# Replacements in a minibinder designed against UbiT

## The starting design

The starting design was a 78-residue minibinder with two helices, modelled against the bacterial ubiquinone biosynthesis accessory factor UbiT.

Target: MPLLNGIDQRIPLPLKQLAAEAPLNRLFSDAIAEGEFNDFEGRRIRLEINGGQPGITLGYWAGRLRVLNGPGEATIRGSVGAFRTLAERKQDPDQLFFQRRLVIEGDTELGLALKNLLDSLDWHLRLRDFLKPW

Starting binder: RRRRRRRREREERRRRRRRRRKIIVAAIYLAMSILIALVEILEALASGSGSAETIRRAVETLARAYKIAEEILREARQ

Predicted structure:
Amino acid sequence: MPLLNGIDQRIPLPLKQLAAEAPLNRLFSDAIAEGEFNDFEGRRIRLEINGGQPGITLGYWAGRLRVLNGPGEATIRGSVGAFRTLAERKQDPDQLFFQRRLVIEGDTELGLALKNLLDSLDWHLRLRDFLKPW
Amino acid sequence: RRRRRRRREREERRRRRRRRRKIIVAAIYLAMSILIALVEILEALASGSGSAETIRRAVETLARAYKIAEEILREARQ
């Protein structure tokens, strides 16, 4: 199916950079200045949708978060529904991984680190963390 | 005095690592939300049935993700 095979190529890199790279760097500018992303220097993590294989690849170098096309050292892949379910915090990442709606592929060490990072937040308790009183 | 300083330094390193983890997760979470919004909008446009509801939902999801990322960053500074 042409749509499934070419959809990532249909999203121009400048559009991905405008929609993602600029806002990420604006929002996380203080964290970047504090060195919070330095351990990711030169690493590439891809977020990818099944089927059409649209995605964005995240990197960090020269004091800037980068949005790229192309592969990552590790890839988080899932359906649009799986990513939406996680973004809306309707399920824990562990449940999505168990159901095979979300997978991490690629470099074993980076993949395990990503899984552990995602699991470090209790997605059901995140609202409590934001609403915690003073 | 030396023991109290080492304990305080260890506690600060743990707190910094926890803060860093939250920040990195917030960035990944926001990047995922942006990808979803881009895909949903472009699929709606490409199919020729671009429903206002689909686009509205994508924008709302993105706005919520920005708010959550901002709150994670605010909590990390405390």

The binder's first helix laid a long hydrophobic stretch against target residues including F28, F37, L47 and F83. Salt bridges flanked this stretch, linking binder R19 and R20 to target E36 and D39, and binder E40 to target R84. The second helix touched target P23, L27, R89 and F130.

All structures were computed, and every binding outcome was derived from them rather than measured. Each mutant was made from the running best and compared with it.

## R21L and E71Q

With R21L and E71Q, the predicted association with the target improved. In the first helix, leucine kept the contact that arginine had made with target L117, plausibly a better match for that nonpolar side chain. In the second, glutamine gave up the glutamate's contact with target F130. Neither replacement could be credited alone, and both were carried forward.

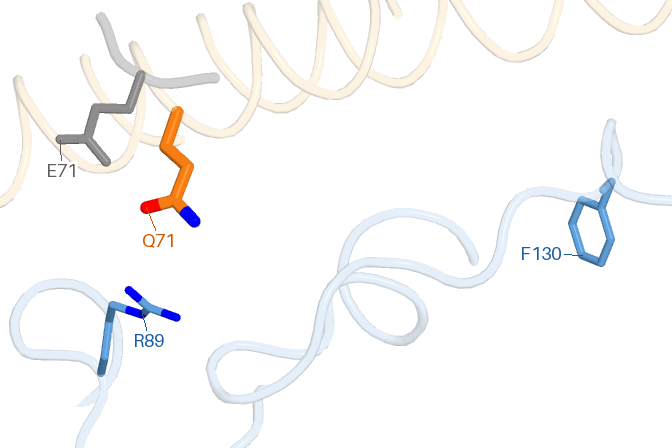
E71Q near target R89 and F130, with the old side chain gray, the new one orange and target residues blue. Each close-up shows one of several predicted models, with close polar atoms joined by dashes; the text follows the consensus of the predictions, so the two can differ.

## L21I and M32F

The next changes were L21I and M32F, and the computed outcome was a steep decline. Isoleucine scarcely reached target L117. Phenylalanine, midway along the first helix, kept target F83 and gained L47 but lost L86 and A87. Binder Y29 also lost its hydrogen bond to the backbone of target A87. The rigid ring may have fitted less easily than flexible methionine.

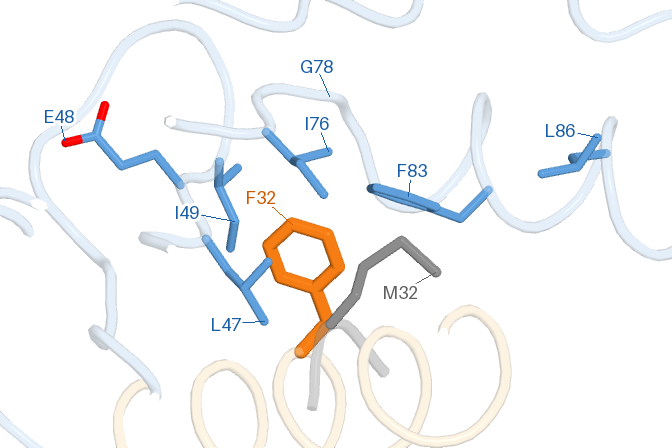
M32F among target L47, I76, F83 and L86.

## V25F

Following V25F, the binder was predicted to bind more strongly. Valine had touched target L117, L118 and L121, whereas phenylalanine lay against L118 and W123. Nearby, binder Y29 exchanged its contacts with target A87 for one with L86. The larger aromatic side chain probably filled this hydrophobic region better, and the mutant became the running best.

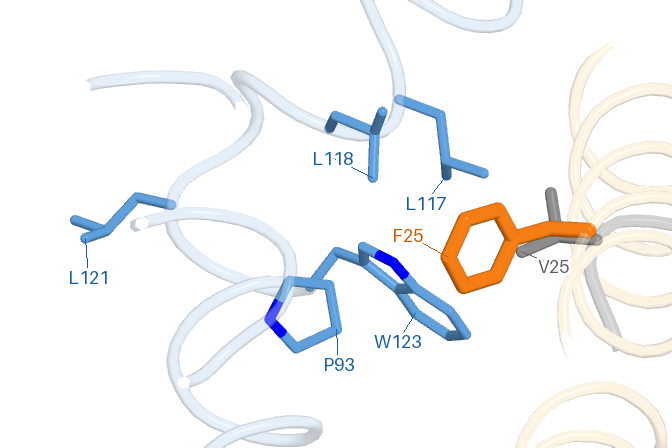
V25F with target P93, L117, L118, L121 and W123.

## R10Q

R10Q made no appreciable difference to modelled binding. Neither side chain at this position, early in the first helix, kept up any contact with the target. The replacement was not retained.

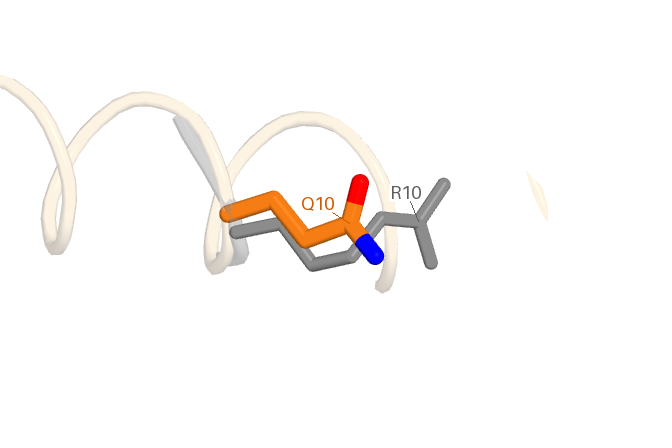
R10Q, with no target residue near enough to be drawn.

## I36V and Y66W

The I36V and Y66W replacements were together neutral for predicted affinity. Valine in the first helix kept target V80 and F83 while trading R84 for I49. Tryptophan in the second covered target P23 and L27, as tyrosine had. Both preserved the character of the original side chain, and neither was kept.

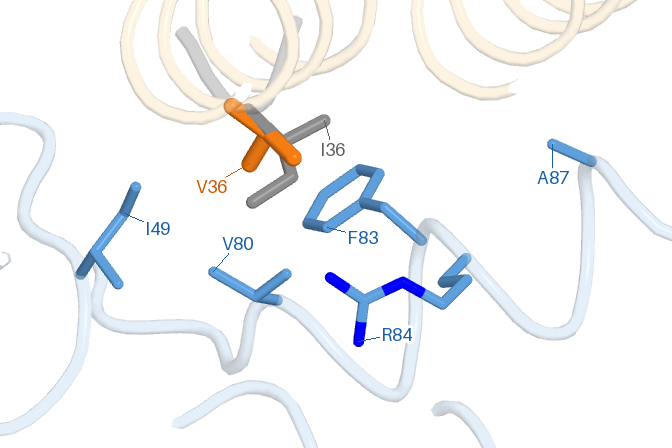
I36V beside target I49, V80, F83 and R84.

## M32A and I68T

When M32A and I68T were made, the binder was expected to bind better. Alanine gave up target L47 and L86 and touched only F83. Threonine, in the second helix, kept the isoleucine's contacts with target R89 and L131 and added a hydrogen bond to R89. Binder F25 and Y29 both gained target P93. A smaller residue at binder position 32 may have let the helix settle, and a hydroxyl suits a neighboring arginine, but the contributions were not separated. Both replacements entered the running best.

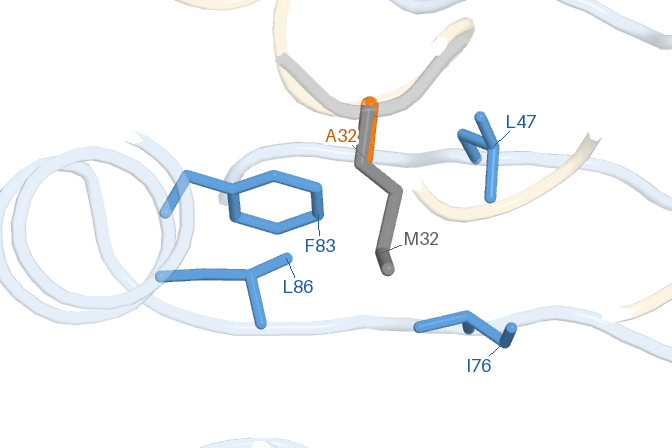
M32A with target L47, I76, F83 and L86.

## L42I and I72Y

With L42I and I72Y, the modelled association held steady. Binder position 42 still met target I11. In the second helix, isoleucine had only grazed target W123, L127 and L131, and tyrosine merely grazed R89 and P93 instead, so the ring found little to grip. The pair was set aside.

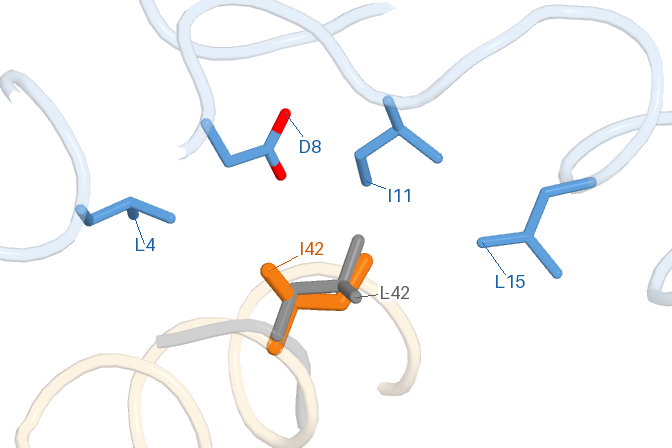
L42I near target L4, D8, I11 and L15.

## E40R and I72V

Changing the binder by E40R and I72V brought a large decline in predicted binding. Arginine replaced the salt bridge to target R84 with a close approach of two positive charges. Valine gained contacts with target W123 and F130, but binder F25 lost target P93 and binder Y29 lost a hydrogen bond to the backbone of target L86. Repulsion, the disturbed aromatic contacts or both may have contributed.

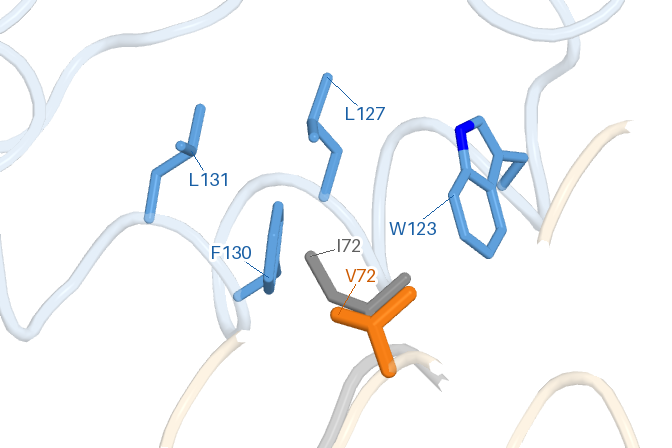
I72V among target W123, L127, F130 and L131.

## I23K and Q71Y

Following I23K and Q71Y, computed binding was weaker. Lysine formed a salt bridge with target E36 but abandoned the isoleucine's contacts with target F28 and F37, while binder R19 lost its own bridge to E36. Tyrosine touched target F130 at the expense of the hydrogen bond that binder Q71 now made to target R89. The new charge pair apparently could not offset these losses.

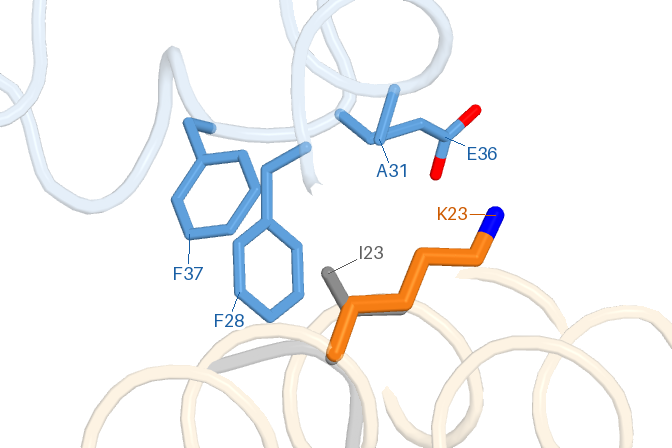
I23K with target F28, A31, E36 and F37.

## R18E and R20F

R18E and R20F left predicted binding essentially unchanged. Glutamate dropped the arginine's contacts with target L117 and S120. Phenylalanine exchanged salt bridges to target E36 and D39, and a hydrogen bond to the G35 backbone, for packing against D39 and F40. Either these polar contacts added little or the new packing compensated. The running best stood.

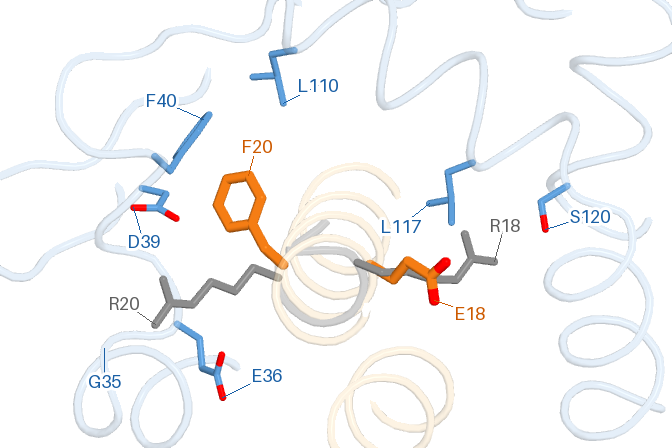
R20F and R18E near target E36, D39, F40, L117 and S120.

## I23K and A31Y

The I23K and A31Y replacements sharply reduced predicted affinity. Lysine again left target F28 and F37, this time pairing with E34 and E36. Binder A31 had only brushed target L24, L47 and I56, while tyrosine met L24 and L58 and hydrogen-bonded to the backbone of target R66. The binder shifted, and its R17 and R18 lost their target contacts, suggesting that the ring could not be housed in the original pose.

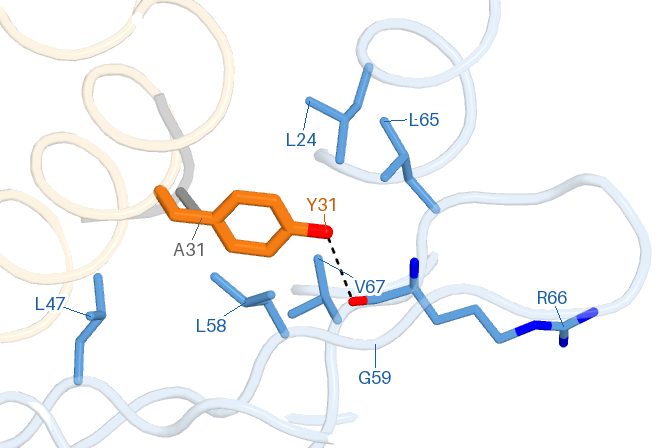
A31Y among target L24, L47, L58, L65 and R66.

## R17K and E40R

When R17K and E40R were made, the binder was expected to bind about equally well. Lysine lost the salt bridge to target E109. Binder R40 again lay near the like charge of target R84, but here it also paired with E88, which may have offset the repulsion. E40R was therefore not invariably costly, although neither replacement was adopted.

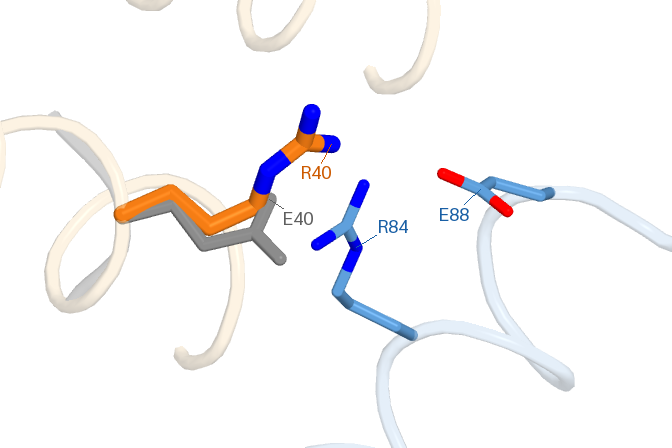
E40R beside target R84 and E88.

## T61S

With T61S, the computed association stayed much the same. Threonine in the second helix had rested against target A87 and E88, and serine hydrogen-bonded to their backbone instead. Either small hydroxyl side chain seemed adequate, and threonine remained.

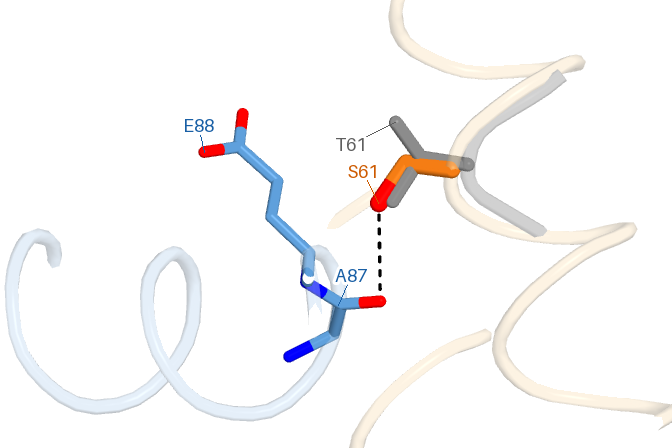
T61S next to target A87 and E88.

## S33N and E40L

The binder next received S33N and E40L, and predicted binding declined. Serine had sat against target A87, whereas the larger asparagine only skimmed F83 and R84. Leucine could not form the glutamate's salt bridge and hardly met target R84. Binder Y29 also lost its hydrogen bond to target L86. Either replacement could have loosened this part of the first helix.

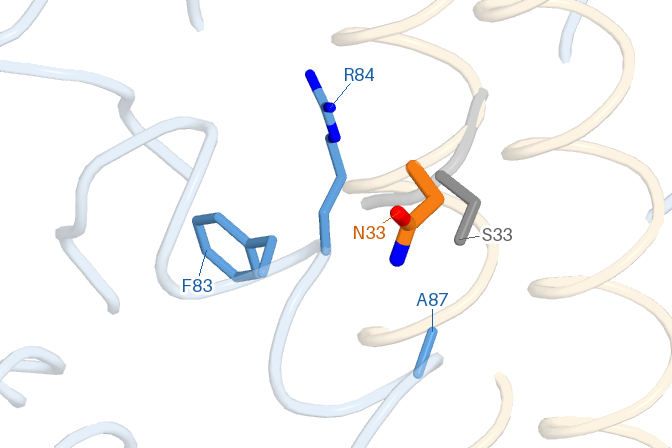
S33N near target F83, R84 and A87.

## Y29V and L38I

Following Y29V and L38I, the binder was predicted to bind far more weakly. Tyrosine had lain against target L86 and P93 and hydrogen-bonded to the L86 backbone, while valine made no lasting contact. Isoleucine kept the leucine's contact with target A19 and added I11. Loss of the tyrosine's reach and hydroxyl was the likelier cause, though it was not tested alone.

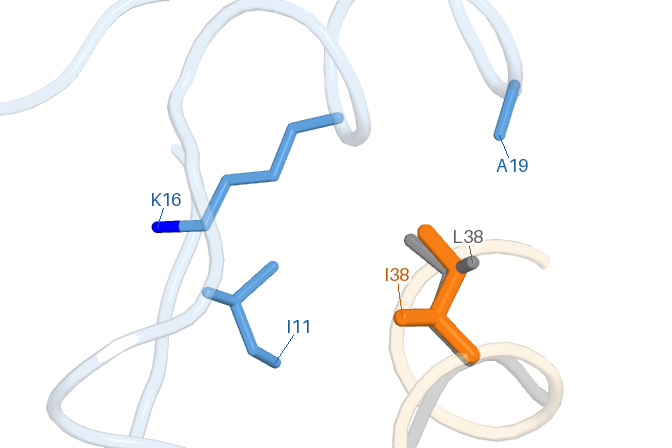
L38I with target I11, K16 and A19.

## L42I and Y66Q

L42I and Y66Q made modelled binding worse. Isoleucine preserved the contact with target I11, as it had in the earlier neutral mutant. Glutamine lost target P23 and scarcely touched L27, and binder L73 also lost target L27. Since tryptophan had been tolerated at binder position 66, this nonpolar patch appeared to prefer an aromatic face.

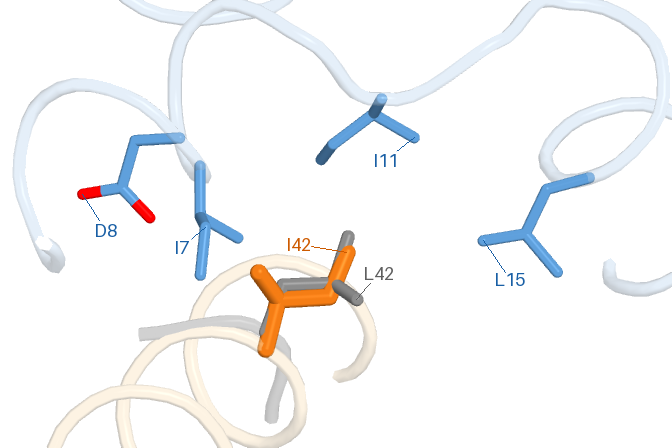
L42I near target I7, D8, I11 and L15.

## V39I and L73F

The V39I and L73F replacements greatly lowered predicted affinity. Isoleucine touched target P54, as valine had. Phenylalanine in the second helix kept target F28 but moved from L27 to A31. Binder L35 and Y66 lost target L47 and P23, respectively. The added bulk may have disturbed neighboring packing, but the contacts did not clearly account for so large a fall.

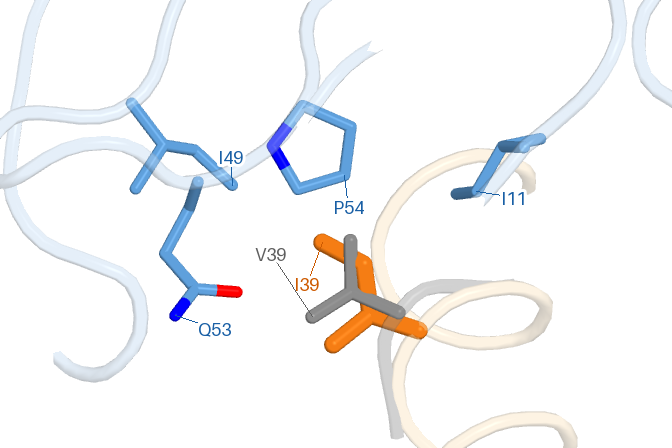
V39I with target I11, I49, Q53 and P54.

## I23R and A27Y

When I23R and A27Y were made, the binder was expected to bind much worse. Arginine, like lysine, traded target F28 and F37 for salt bridges, here to E34 and E36. Tyrosine kept the alanine's contacts with target F28 and F37 and added L24, L58 and L65. The binder shifted, however, and its R17 and R18 lost their partners. As with A31Y, a large ring may have wedged the helix out of place.

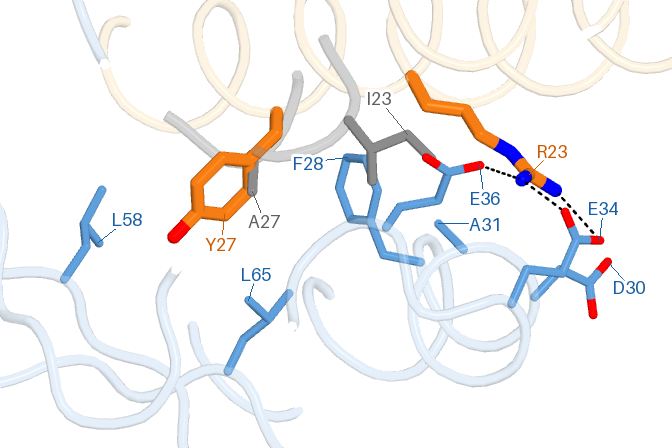
A27Y and I23R among target F28, E34, E36, L58 and L65.

## I36V

With I36V alone, the predicted association held. Valine lost target V80 but kept F83 and R84, so the isoleucine's extra carbon seemed dispensable. The running best was unchanged.

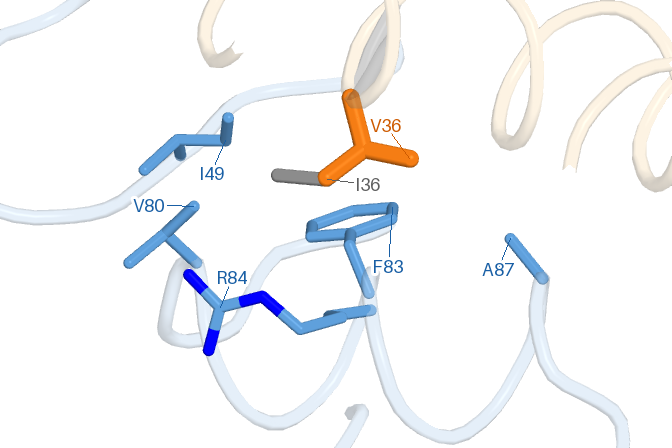
I36V with target V80, F83, R84 and A87.

## The final design

The best design overall carried R21L, V25F, M32A, I68T and E71Q. It was predicted to bind far better than the starting design, and its interface was modelled with confidence.

Final binder: RRRRRRRREREERRRRRRRRLKIIFAAIYLAASILIALVEILEALASGSGSAETIRRAVETLARAYKTAEQILREARQ

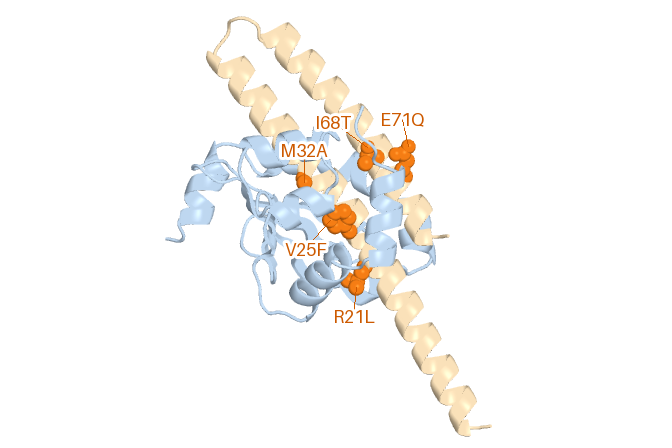
The final complex, with the target pale blue, the binder pale orange and side chains that differ from the start as orange spheres.

## What the predictions favor

The predictions favored a hydrophobic first helix with large and small side chains in particular places. The clearest evidence supported binder F25, against target P93, F97, L118 and W123. Paired replacements further suggested keeping binder Y29 for packing and hydrogen bonding at target L86, binder I23 against target F28 and F37, and small residues at binder positions 27, 31, 32 and 33. Binder L21 was part of an improved mutant, and position 36 accepted isoleucine or valine.

On the second helix, the models favored an aromatic residue at binder position 66 over target P23 and L27, with leucine at position 73. Binder T68 and Q71 supplied neutral hydrogen-bonding partners for target R89. Peripheral charges seemed more negotiable, although no mutant improved on binder E40 opposite target R84.

The changes to avoid, all inferred from pairs, were a positive charge at binder position 23, bulky rings at 27, 31, 32 or 73, and loss of the aromatic side chains at 29 or 66. Extra contacts did not raise predicted affinity when the binder shifted to make them.